How does a small protein hold on to a surface that offers so little to hydrogen-bond with? The target was a DUF1440 domain-containing protein from a Planctomycetales bacterium, and the site was a set of helices rich in valine, alanine, methionine and glycine. A partner for such a surface has to match its shape while placing its own polar groups where they can be satisfied. Nothing was tested at the bench: all structures and effects on binding here are model predictions.

The target sequence: MRYRHGYFESMNVGKGMLAGLIAGAAGTYVMTKMQPHIKQWTEEMVGGCGSGGSGESELSGGGESSAPATEQVATAVAEPVVQRELSRAEREFGSNAVHYGFGTVMGGVYGVMAEVAPPITGLVGLPAGALLFAVADEAAVPAAGLSDPPSETPMKTHLHGLVSHLVYGATVEICRKILRPLI

The starting binder, 68 residues long: PPPPRPERILRFLRRMRRPIRRAKAAALRWIRRRRERGEGTGRTIKEDEAIVLILDQLLAFFDFLLNP

Modelled complex:
């Protein structure tokens, strides 16, 4: 991977960032498309009915009305500017923009880190995905007031979030590994 | 009464930019001091670039959210 036609390809944080940004967008897409299957699978493992959160957001937590965290962020930044409630279509668009924006940026961060500290890419990016889940969904989202505290969140929601971010982390690392030598 | 939820979210997002800016400033000062001590290498230079680039990406994300 690091070597291409000779041992002259060196560390390049800019190329790492670019590969990571693209991989992050791809990872977000894969995670989003797999979420219904992950939700079904995690509900079967826990044996419970009904998830505690929305089915649309990876940053979903509990909280009022079950609105996804990405949708809550989108409405919070847009509604004061437009001075009206967003339509369902506008909320979905905004939620997706926040969702992919975050996933793309985190992929870029990961790509830079992979350049300077290659061992963090071990286990096909699963530890990075788990760490992102812990920092974002278990700490940052509750701290922003976008979800209930983790101690009050059902186990199935924690499991769903973790598996979803493991899918993201693996996809990001696979995509980065494929893309990095091509740039 | 507590502020409306959208206002709390916006306040949090704006407040997060500040510690990231401070972290970037602190990183730049630390890098400058290490360079003045003559401790830089080719690898250390790339690691310094990585730290700054990561912080810049985080700032860009918050700017994307707050200045659409």

The binder met the target with two helices. A script chose the mutations, and each candidate was made from, and compared with, the best design so far, which we will call the working design.

## Candidate 1: positions 10 and 57

We began with L10R/Q57L. Binder L10, in the first helix, rested on target A76 and V77. Q57, in the second, lay against target M17, G108 and V109 and hydrogen-bonded to the V109 backbone.

Predicted affinity increased, and both mutations were kept. R10 retained the old contacts and reached target P80, while L57 kept its neighbors but gave up the hydrogen bond. Leucine probably suited this greasy patch better than an amide, which is costly to strip of water, although the pair was not separated.

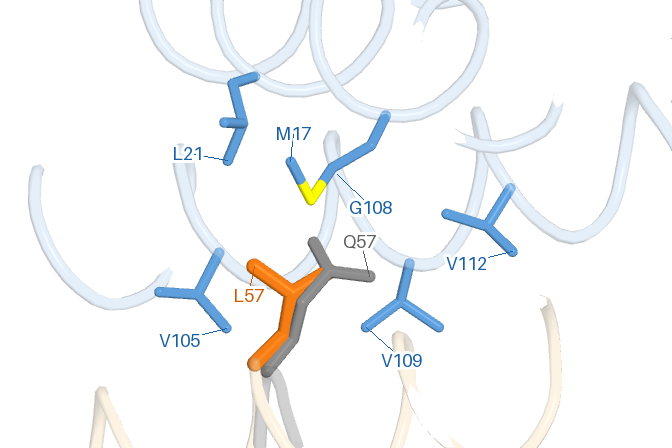
Q57L near target M17, G108 and V109, with the old side chain gray, the new one orange and target residues blue. In every panel, a dashed line is a polar contact in that particular model; the text follows the consensus of the predictions, so the two can differ.

## Candidate 2: position 19

Next came P19L, at a binder proline in the first helix that made no consistent contact with the target.

The calculation favored it, and it joined the working design. L19 made no lasting contact either, so the interface does not explain the gain. Proline lacks the backbone NH that a helix uses for hydrogen bonding, and removing it may have steadied the helix.

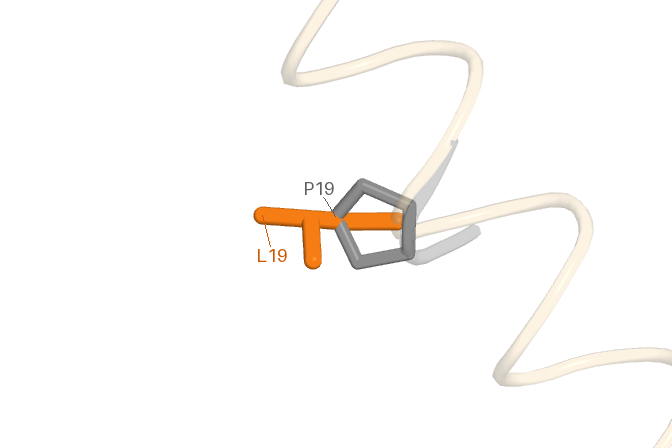
P19L, with no target residue near enough to draw.

## Candidate 3: positions 43, 46, 57 and 58

R43K/K46P/L57F/L58I altered the binder's second helix. R43 grazed target M11 and K46 leaned on it; L57 sat against target M17, G108 and V109; L58 brushed target M106 and V109.

This was a far poorer predicted binder, and it was dropped. No reliable complex emerged, so there were no new contacts to read. Proline may have distorted the helix, or phenylalanine may have been too bulky at 57.

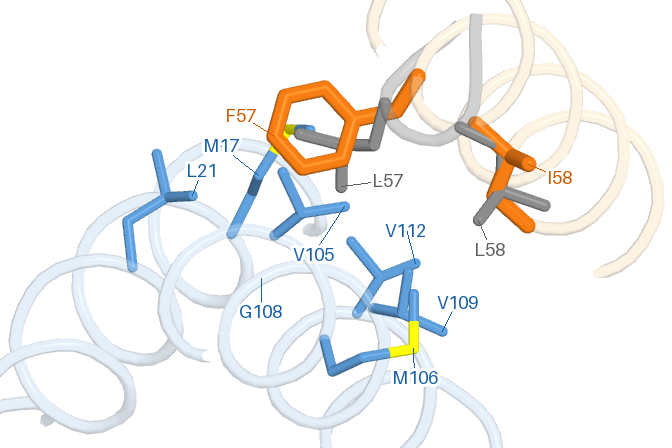
L57F and L58I near target M17, M106, G108 and V109.

## Candidate 4: positions 12 and 13

In the first helix, F12M/L13F moved an aromatic ring along by one position. Binder F12 had covered target A143 and A144, while L13 only skimmed target V73 and V77.

Predicted affinity decreased, and the working design stayed as it was. F13 did press on both valines, but M12 held only A144, and binder I9 and L65 lost touch with target V73. The new ring may have displaced its neighbors, so a contact gained locally was paid for elsewhere.

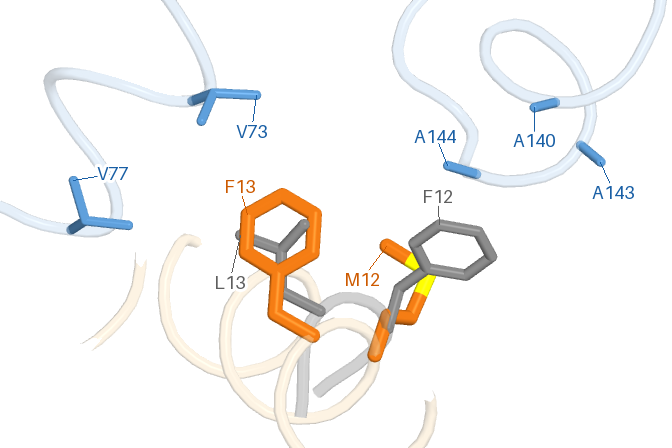
F12M and L13F near target V73, V77, A143 and A144.

## Candidate 5: positions 47 and 61

E47L/F61Y changed binder E47, which lightly touched target V116, and F61, whose ring lay over target G101, F102 and V105.

The calculation strongly disfavored the pair, which gave no trustworthy binding arrangement and was discarded. Glycine leaves a hollow on a helix that a flat ring can fill, and tyrosine might have pushed a hydroxyl into that nonpolar space without a partner. E47L could also have contributed.

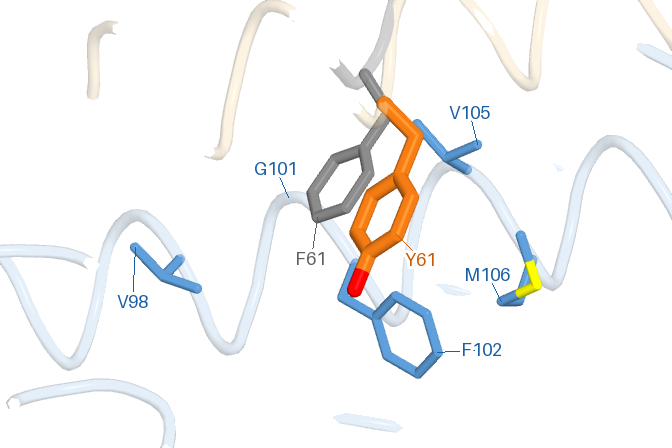
F61Y laid onto the earlier design's pose, near target G101, F102 and V105.

## Candidate 6: position 47

E47I came alone, replacing the same binder glutamate at the fringe of target V116.

Predicted affinity was essentially unchanged, and the mutation was not kept. I47 made only the same glancing contact. The charge was evidently dispensable, which pointed to F61Y as the likelier trouble in candidate 5, though isoleucine is not leucine.

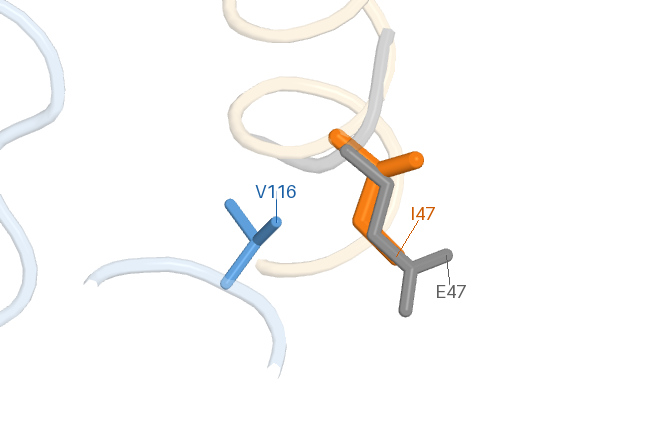
E47I beside target V116.

## Candidate 7: positions 46 and 53

K46L/L53S involved binder K46, on target M11, and L53, which nestled against target V13, M17 and V112.

The calculation had no real preference, so the working design stood. L46 still met M11, S53 barely reached the leucine's former partners, and binder E49 now contacted target V13. That contact, or the new leucine, may have offset the lost packing; alternatively, position 53 mattered less than its contacts suggested.

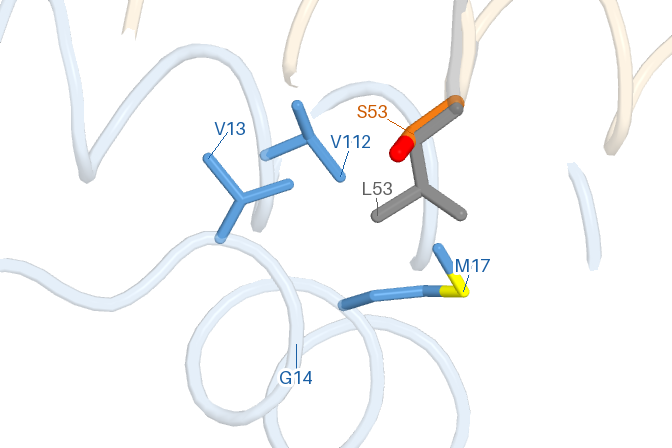
L53S near target V13, M17 and V112.

## Candidate 8: positions 46 and 57

K46P/L57P replaced the binder lysine on target M11 and the leucine on target M17, G108 and V109.

Predicted affinity fell sharply, no dependable pose was found, and the candidate was set aside. Both prolines fell in the second helix, which supplied much of the interface, and probably disrupted its backbone. K46P had also appeared in candidate 3, but was never tested alone.

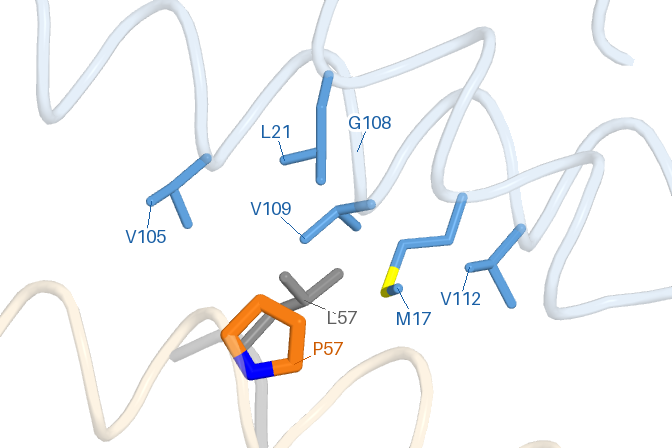
L57P laid onto the earlier design's pose, near target M17, G108 and V109.

## Candidate 9: position 13

L13E was a single change at the binder leucine that just reached target V73 and V77.

It made a much poorer predicted binder, with no convincing complex, and was rejected. The likely cause was a carboxylate forced away from water beside valines that could not compensate it. A lightly touching residue could still occupy a place where charge was costly.

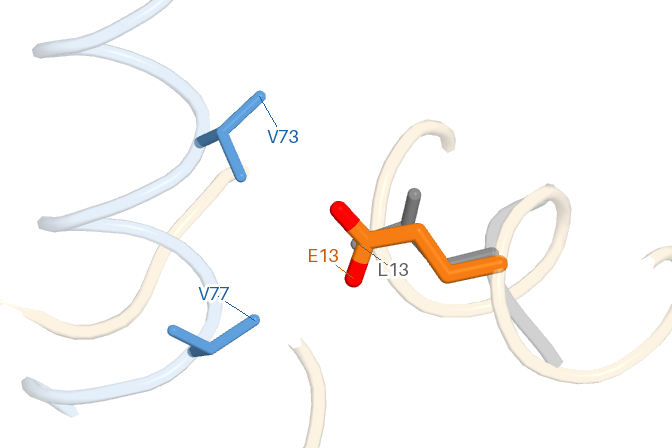
L13E laid onto the earlier design's pose, near target V73 and V77.

## Candidate 10: positions 10, 30, 42 and 46

Then came R10L/W30S/G42P/K46V. In the working design, binder R10 lay against target A76 and P80 and hydrogen-bonded to the A76 backbone. W30 and G42 had no regular target partners, and K46 rested on target M11.

Predicted affinity hardly moved, and none of these mutations was retained. L10 met A76 and V77 without the hydrogen bond, V46 kept M11, and S30 and P42 stayed clear of the target. Unless the effects cancelled, arginine was not essential at 10, hinting that Q57L had mattered more in candidate 1.

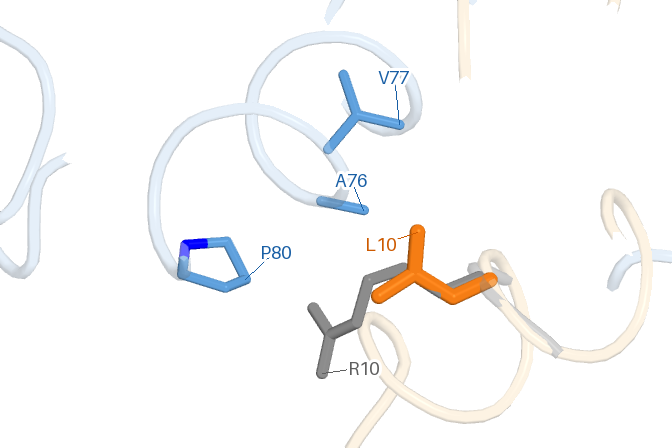
R10L near target A76, V77 and P80.

## Candidate 11: positions 50, 54, 61 and 64

A50S/I54H/F61L/F64W ran along the binding face of the second helix. Binder A50 touched target V116, I54 met target V109 and V112, F61 covered target G101, F102 and V105, and F64 lay on target A97.

The set was heavily disfavored by the calculation and went no further. Without a credible pose, no single mutation could be blamed. Serine and histidine brought polar groups toward valines, while the other changes reshaped side chains that had seemed to fit.

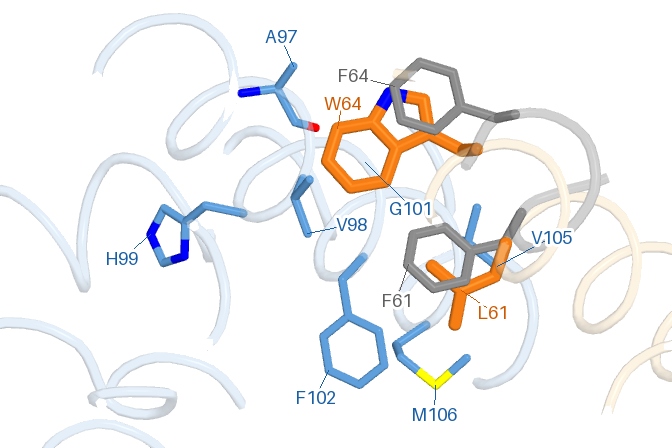
F61L and F64W laid onto the earlier design's pose, near target A97, G101, F102 and V105.

## Candidate 12: positions 46 and 50

K46V/A50M changed binder K46, beside target M11, and the small A50, against target V116.

A steep drop in predicted affinity followed, leaving no reliable pose, and the pair was discarded. K46V had been tolerated in candidate 10, so suspicion fell on A50M. The helices probably approached too closely there to admit methionine: being hydrophobic was not enough.

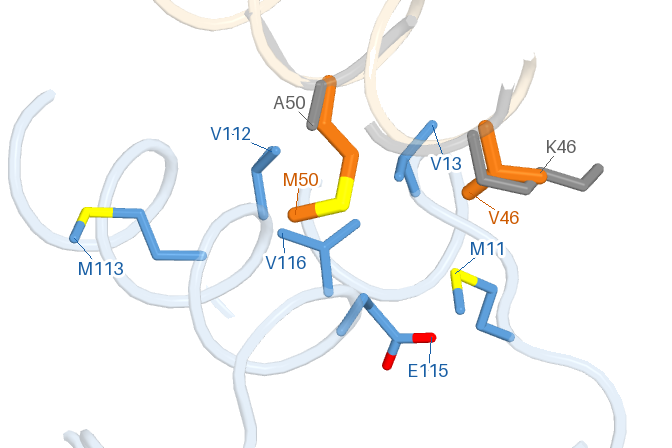
A50M and K46V laid onto the earlier design's pose, near target M11, V112 and V116.

## Candidate 13: positions 10, 61, 65 and 66

R10Q/F61Y/L65G/L66A spanned both binder helices. R10 engaged target A76 and P80, and F61 sat on target G101, F102 and V105. L65 contacted target V73 and V98, while L66 grazed target V77.

This candidate was a far poorer predicted binder and was not kept. Its placement on the target was uncertain. Trimming the leucines presumably removed packing, glycine could have loosened the helix, and tyrosine at 61 was again a suspect.

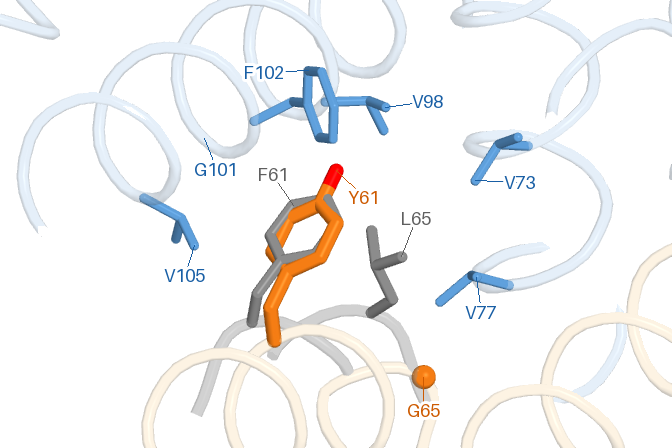
F61Y and L65G near target V73, V98, G101, F102 and V105.

## Candidate 14: positions 11, 19, 46 and 47

In R11N/L19A/K46A/E47I, binder R11 and L19 had no persistent target contacts. K46 leaned on target M11, and E47 skimmed target V116.

The calculation favored this combination, which became the working design. A46 kept M11 and I47 now settled against V116, while N11 and A19 remained off the interface and binder I9 lost target Q72. E47I alone had made little difference, so perhaps it needed a smaller neighbor at 46, or the distant mutations helped. Alanine at 19 fitted the idea that losing proline had mattered more than gaining leucine.

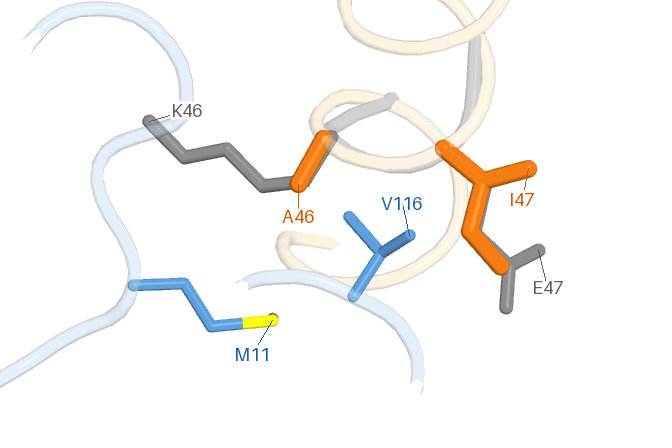
K46A and E47I near target M11 and V116.

## Candidate 15: position 20

I20T replaced a binder isoleucine in the first helix that had no sustained target contact.

The result was neither a better nor a poorer predicted binder, and it was not adopted. T20 also stayed off the target, consistent with a position of little importance to the interface, although binder I9 regained target Q72.

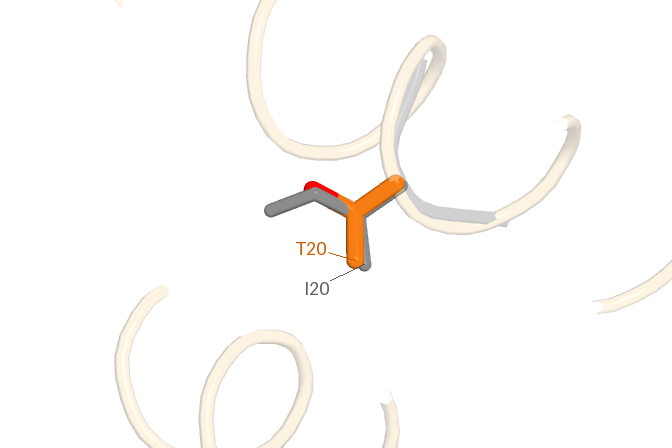
I20T, with no target residue close enough to draw.

## The design and its site

Candidate 14 was the best overall, a far better predicted binder than the start, with a confidently modelled interface. Its net changes were L10R/R11N/P19A/K46A/E47I/Q57L.

The final sequence: PPPPRPERIRNFLRRMRRAIRRAKAAALRWIRRRRERGEGTGRTIAIDEAIVLILDLLLAFFDFLLNP

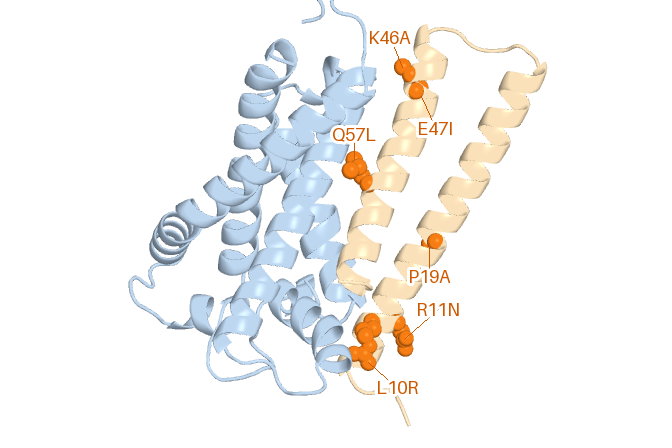
The final complex, with the target pale blue, the binder pale orange and side chains that differ from the start as orange spheres.

What did this target want? The predictions favored a nonpolar stripe of well-sized side chains along the binder's second helix: small A50 and branched I47 against target V116, I54 and L57 around target V109, F61 over target G101, F102 and V105, F64 on target A97, and L65 at target V73 and V98. Positions 46 and 53 appeared more forgiving, though most of this evidence came from combined mutations.

On the first helix, the favored design placed P6 and I9 on target A76, F12 over target A143 and A144, and leucine at 13. Hydrogen bonds came from R5, to target Q72 and the G145 backbone, and from the seemingly replaceable R10, to the target A76 backbone.

The predictions argued most directly against a negative charge at binder position 13 and a proline at 19. More tentatively, they discouraged prolines at 46 and 57, bulk at 50, rings at 13 and 57, and replacing F61 or trimming L65. Overall, they favored unbroken helices whose hydrophobic side chains fitted the space available.